User: The target is small ribosomal subunit protein bS20 from a Magnetococcales bacterium.

Target sequence: MATHQQAKKRIRQTARITERNRAARSTMRSSIKALETAIEAGDKDKIGQTFTTAMANLHKAASKGLIKKETASRKISRLSARVKGLSA

Starting nanobody, numbered sequentially: QVQLVESGGGLVQAGGSLRLSCAVSGRTSSGDIYGWFRQAPGKEREFVATIFGIADFTLYADSVKGRFTISRDTAKNMVFLQMNSLKIEDTALYYCAVRLYGTAGDPRKPKFYDYWGQGTQVTVSS

Expert: All structures and outcomes here are predictions, with no measured affinities behind them.

User: What does I54K + Y101R do to the nanobody?

Expert: Ile54 in CDR2 and Tyr101 in CDR3 have no assignable contacts, because the starting design has no reliable pose. The pair comes out behind in the prediction. Its placement is also uncertain, so contacts cannot explain the loss.

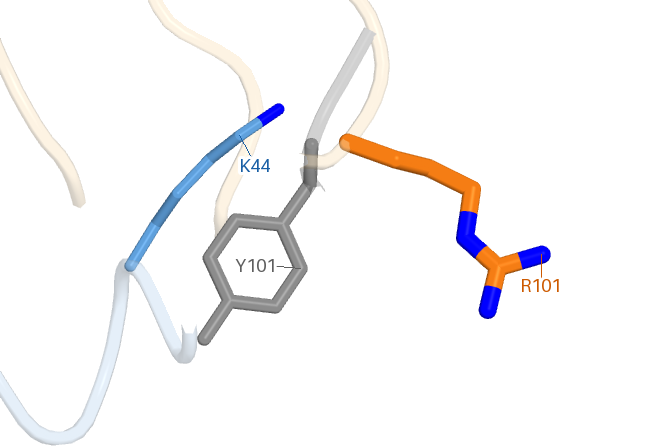
Y101R near target Lys44, with the old binder overlaid on the new pose (old side chain gray, new orange, target residues blue). Only one of the repeated predictions is pictured each time, with dashes for its possible hydrogen bonds; the discussion ignores those that don't recur across predictions.

User: And Y101P alone?

Expert: Again, Tyr101 has no defined partner. Proline is a predicted gain and becomes the baseline. The nanobody now settles into a pose, although Pro101 makes no consistent target contact. Its ring may help by restricting the shape of CDR3.

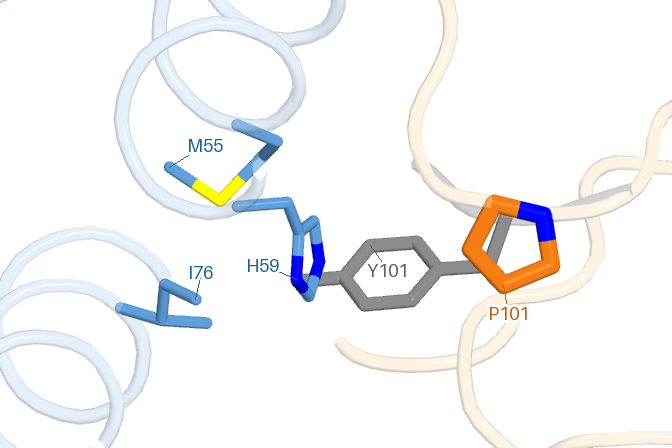
Y101P with target Met55, His59 and Ile76.

User: What about I54Q on that baseline?

Expert: Ile54 rests against target Phe51. The mutation is predicted to be deleterious. The pose becomes uncertain, probably because a polar amide is a poorer neighbor for that aromatic ring than a hydrocarbon is.

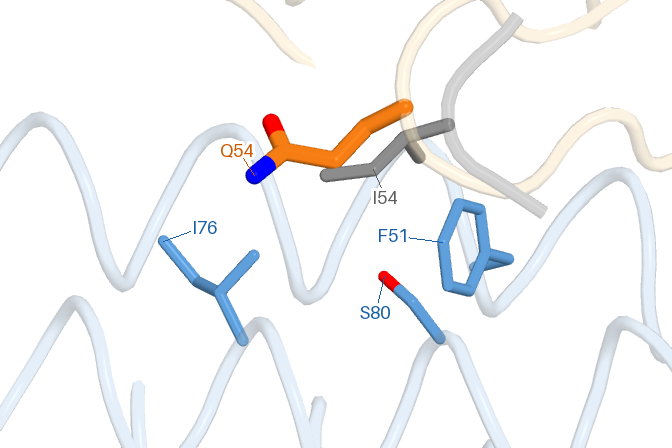
I54Q with target Phe51, Ile76 and Ser80.

User: How does F52H + L59P fare?

Expert: In CDR2, Phe52 covers target Gly48, Phe51 and Thr52, while Leu59 leans on target Lys44. The result is a large predicted loss, with no dependable pose. Histidine adds polarity to a nonpolar contact and proline removes a backbone hydrogen-bond donor, so either could be responsible.

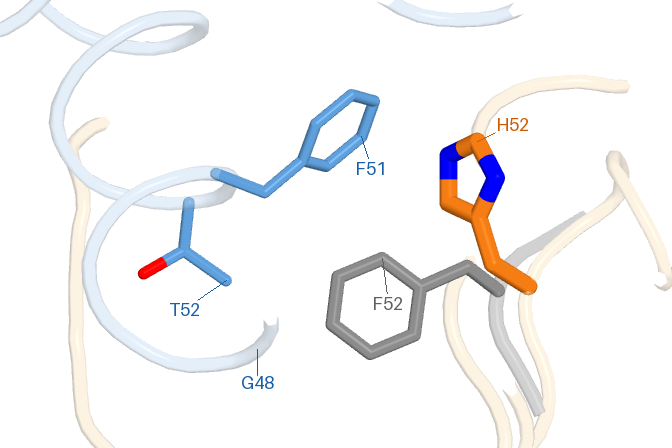
F52H overlaid on the baseline pose, with target Gly48, Phe51 and Thr52.

User: What if I54Q is paired, as I33F + I54Q?

Expert: Ile33 in CDR1 grazes target Thr52, and Ile54 meets target Phe51. This variant is far inferior by the score and has no clear placement. I54Q alone costs less, suggesting that the bulky ring at 33 adds a penalty.

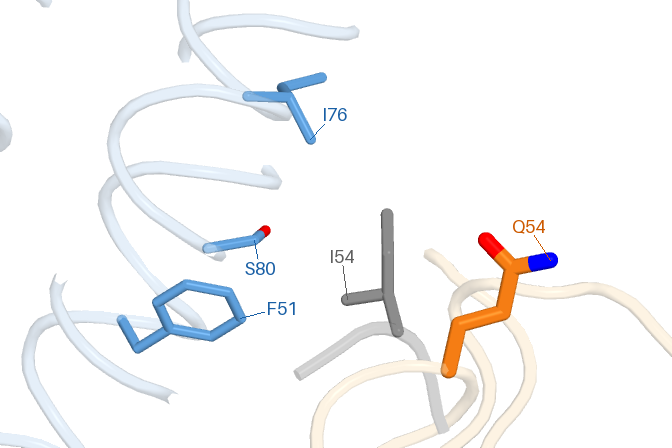
I54Q overlaid on the baseline pose, with target Phe51, Ile76 and Ser80.

User: What happens with L59D + G102Y?

Expert: Leu59 contacts target Lys44, and Gly102 in CDR3 brushes target Ala56 and His59. The pair comes out far behind in the prediction, without a settled pose. Aspartate might pair with a lysine, but it sacrifices nonpolar contact with the lysine's carbon chain. Tyrosine's share of the loss is unknown.

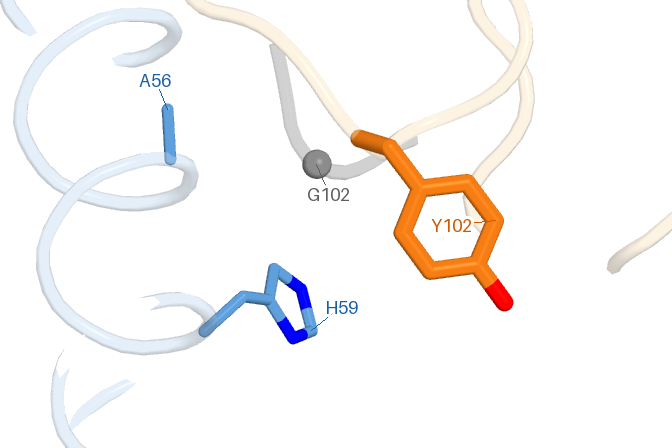
G102Y overlaid on the baseline pose, with target Ala56 and His59.

User: And G105L?

Expert: The backbone of Gly105 in CDR3 hydrogen-bonds to target Thr52. Leucine is predicted to be strongly deleterious, and no reliable pose remains. The loop probably needs glycine's small size or backbone freedom to approach the helix so closely.

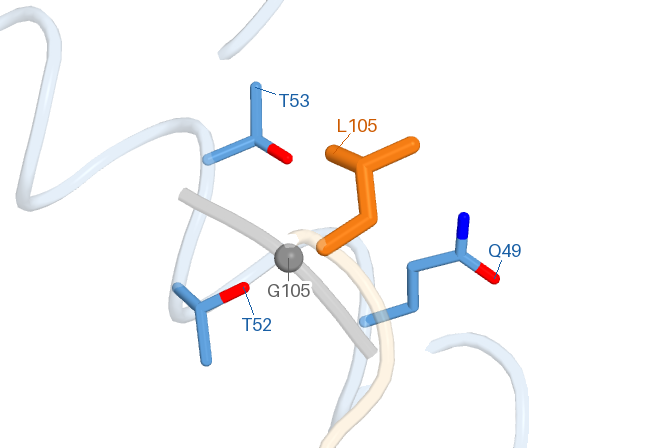
G105L overlaid on the baseline pose, with target Gln49, Thr52 and Thr53.

User: What comes of F52P + D56G?

Expert: Phe52 lies over target Gly48, Phe51 and Thr52, and the backbone of Asp56 hydrogen-bonds to target Ser87. A large predicted loss follows, along with an uncertain pose. Both mutations alter which backbone shapes are available, so they may distort CDR2 as well as shrink its contact surface.

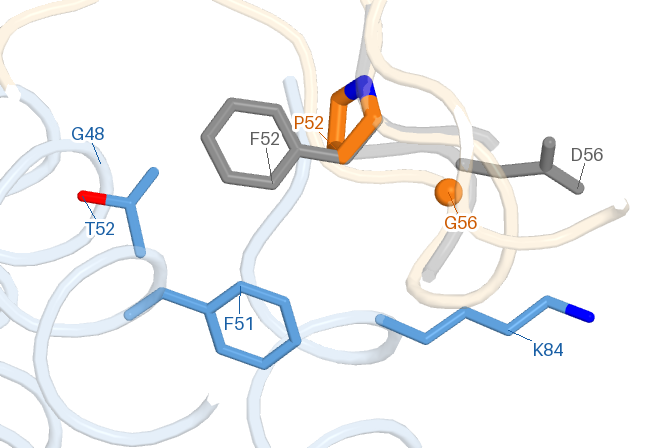
F52P + D56G overlaid on the baseline pose, with target Gly48, Phe51, Thr52 and Lys84.

User: How about D56L + F57S?

Expert: Asp56 makes that backbone bond, while its CDR2 neighbor Phe57 nestles among target Lys44, Ile47, Val83 and Ser87. The variant is far inferior by the score and cannot be placed reliably. Serine would leave that largely nonpolar patch uncovered, a plausible cause, though the mutations are not separated.

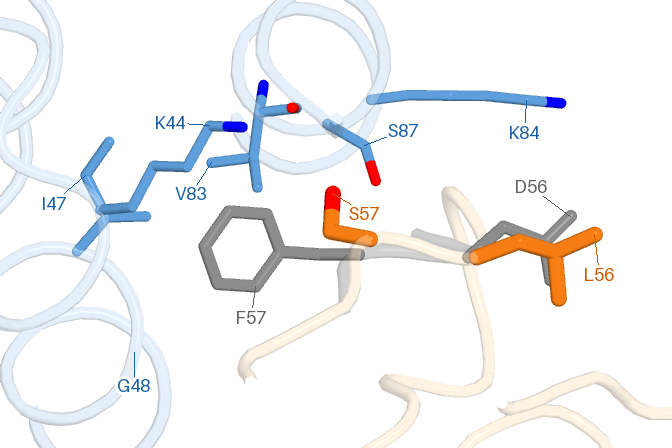
D56L + F57S overlaid on the baseline pose, with target Lys44, Ile47, Val83 and Ser87.

User: What does L59K + D106S do?

Expert: Leu59 touches target Lys44, and Asp106 in CDR3 touches target Gln49. Together the mutations fall far behind in the prediction, with no trustworthy pose. The new lysine may repel Lys44, and losing the aspartate makes the nanobody still more positive against a basic target.

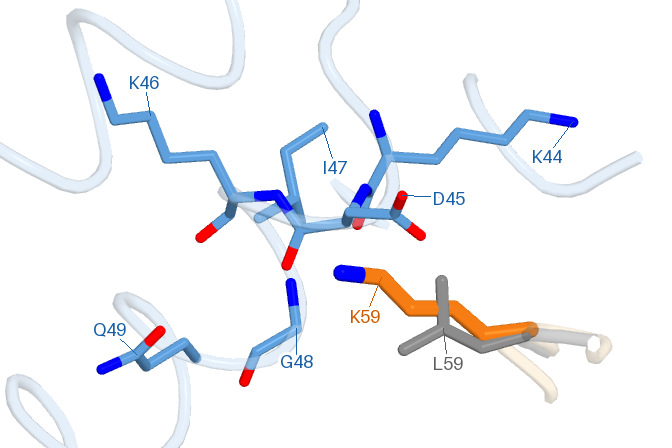
L59K overlaid on the baseline pose, with target Lys44, Asp45 and Gln49.

User: And A104G + R108K?

Expert: In CDR3, Ala104 sits against target Thr53, and Arg108 forms a salt bridge with target Asp45. The pair is predicted to be beneficial and joins Y101P in the baseline. Lys108 keeps the bridge, Gly104 lightly touches target Thr52, Thr53 and Ala56, and binder Pro107 now meets target Gln49. The loop may settle better with these smaller residues, but neither can be credited alone.

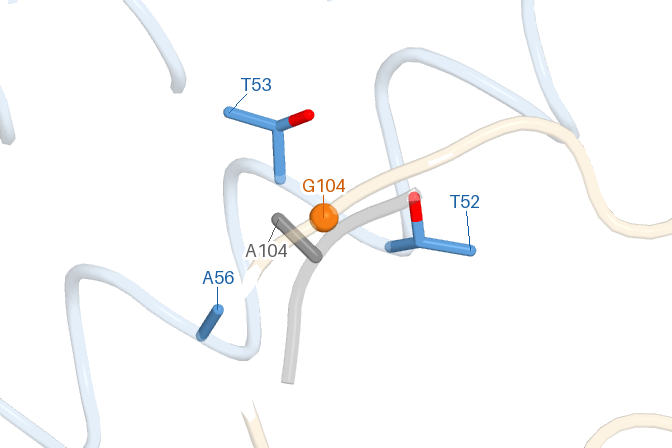
A104G with target Thr52, Thr53 and Ala56.

User: What about F57E + G102F?

Expert: Phe57 contacts target Lys44, Ile47 and Val83, while Gly102 skims target Ala56. The predicted loss is large, and the pose becomes unreliable. Placing a carboxylate against isoleucine and valine is probably costly even with a lysine nearby, though this round does not isolate that effect.

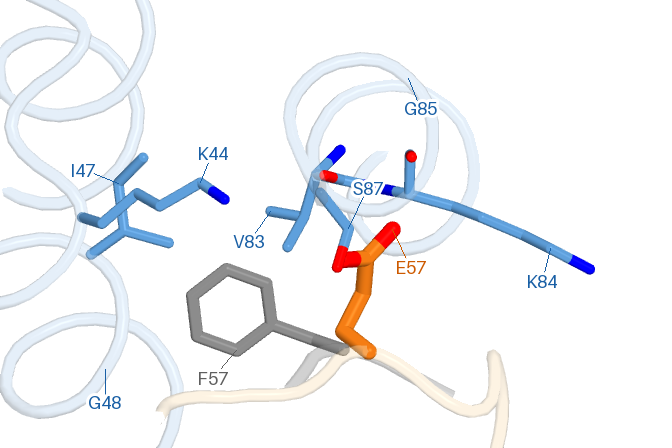
F57E overlaid on the baseline pose, with target Lys44, Ile47 and Val83.

User: How does I33S + F52I turn out?

Expert: Ile33 now rests on target Thr52, and Phe52 on target Gly48, Phe51 and Thr52. The pair comes out far ahead in the prediction and is carried into the baseline.

Ser33 has no stable target contact, while Ile52 retains Gly48 and Phe51. Binder Phe57 gains target Gly48 and Leu86, and binder Arg99 hydrogen-bonds to target Thr52. Binder Thr58 and Gly105 lose their backbone bonds to target Ser87 and Thr52, respectively, and binder Asp106 leaves target Gln49. Trimming the two side chains may let the surfaces fit more closely while keeping position 52 hydrophobic.

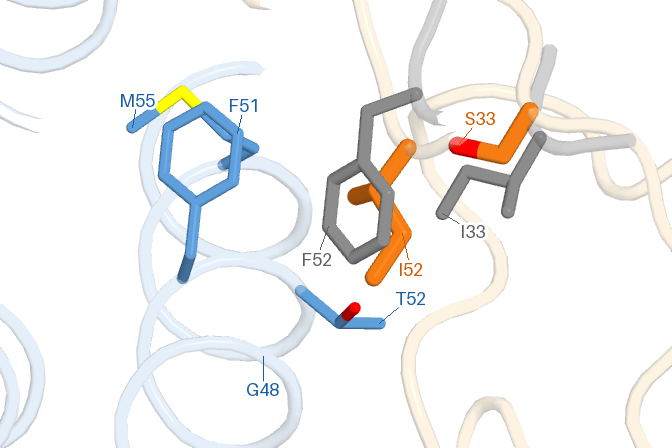
I33S + F52I with target Gly48, Phe51, Thr52 and Met55.

User: What follows from G53I + I54L?

Expert: Gly53 has no regular partner, and Ile54 now lies against target Ser80. This variant is inferior by the score. Ile53 finds no lasting contact, and Leu54 only grazes target Met55, Ile76, Ser80 and Lys84. The backbone bonds of binder Thr58 and Gly105 return and Ile52 reaches target Thr52, but binder Ala55 loses target Lys84. CDR2 may have shifted to a less snug fit.

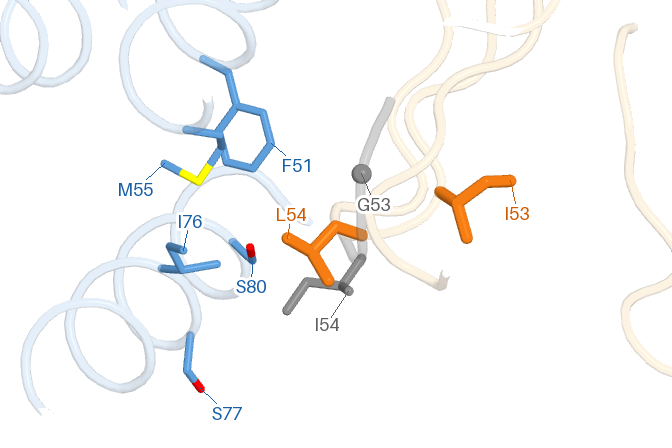
G53I + I54L with target Phe51, Met55, Ile76 and Ser80.

User: And G102F by itself?

Expert: Gly102 makes glancing contact with target Ala56, His59 and Lys60. The mutation is predicted to be neutral, so the baseline stays. Phe102 lies against His59 and Lys60, perhaps gaining only enough to offset the loss of glycine's flexibility. This tolerance hints that the mutations at 57 and 59 drove the earlier losses involving position 102, although those baselines differed.

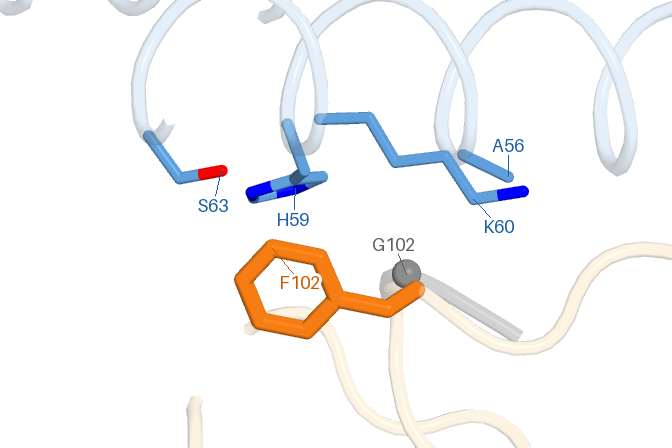
G102F with target Ala56, His59 and Lys60.

User: What does F57Y + G105S give?

Expert: Phe57 is surrounded by target Lys44, Ile47, Gly48, Val83, Leu86 and Ser87, while Gly105 just reaches target Thr52. The pair is predicted to be strongly deleterious, leaving no credible pose. Tyrosine may bury a hydroxyl among nonpolar groups, and serine replaces a glycine already sensitive to mutation. Either could explain it.

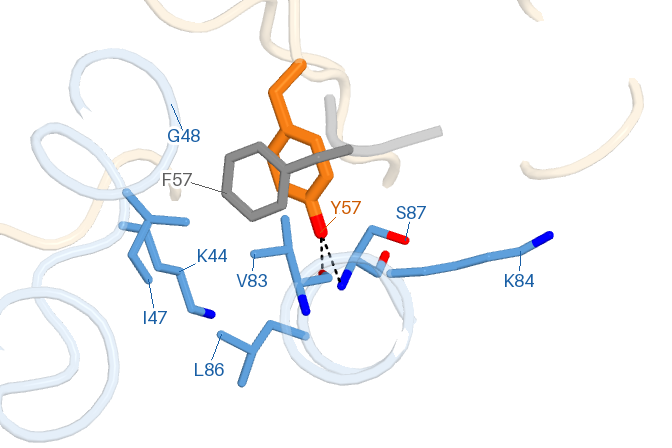
F57Y with target Lys44, Ile47, Val83 and Leu86.

User: And F57L?

Expert: Phe57 starts in that same pocket. Leucine comes out behind in the prediction. It keeps target Lys44, Ile47 and Val83 but loses Gly48, Leu86 and Ser87, while the backbone of binder Thr58 gains a hydrogen bond to Lys44. Hydrophobicity seems to preserve the pose, but the larger ring fills the site better.

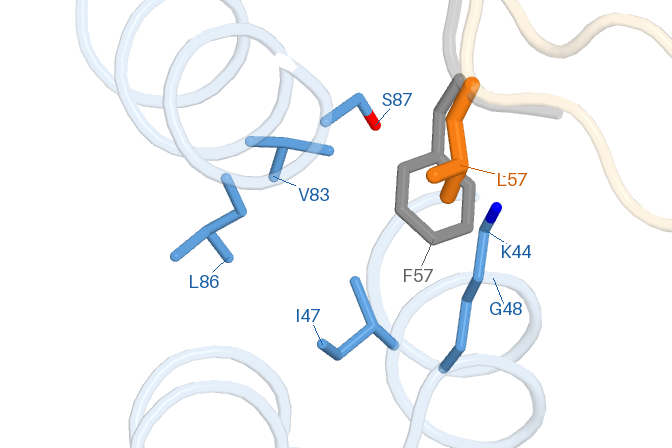
F57L with target Lys44, Ile47, Gly48, Val83, Leu86 and Ser87.

User: Which design is best overall?

Expert: The one carrying I33S + F52I + Y101P + A104G + R108K. It is far superior to the start by the score, and its interface is predicted with confidence.

Final sequence: QVQLVESGGGLVQAGGSLRLSCAVSGRTSSGDSYGWFRQAPGKEREFVATIIGIADFTLYADSVKGRFTISRDTAKNMVFLQMNSLKIEDTALYYCAVRLPGTGGDPKKPKFYDYWGQGTQVTVSS

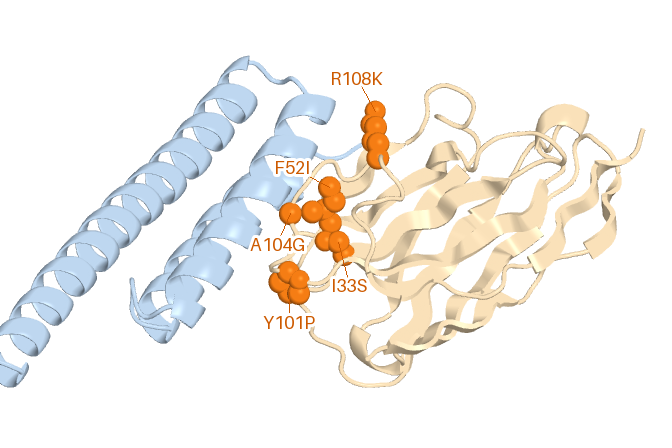
The final complex, with the target pale blue, the binder pale orange and the mutated side chains as orange spheres.

User: What does this target want from a binder?

Expert: The predictions favor a largely hydrophobic CDR2 against the target's helices. Binder Phe57 fills the pocket around target Ile47, Val83 and Leu86, and Ile52 covers target Gly48 and Phe51. Binder Ile54 meets target Ser80, Leu59 meets target Lys44, and little Ala55 fits among target Phe51, Ser80, Val83 and Lys84.

In CDR3, they favor Arg99 hydrogen-bonding to target Thr52, a positive residue at 108 for target Asp45, and prolines at 101 and 107 against target His59 and Gln49. Glycine suits 105. Small residues at 33 and 104 are also favored, though each was introduced with another mutation.

The predictions argue against glutamine at 54, leucine at 57 and leucine at 105, each tested alone. Less certainly, they disfavor polar or charged residues at 52, 57 and 59, proline at 52 or 59, and bulk at 33 or 53. An aromatic ring at 102 adds contact without a predicted gain.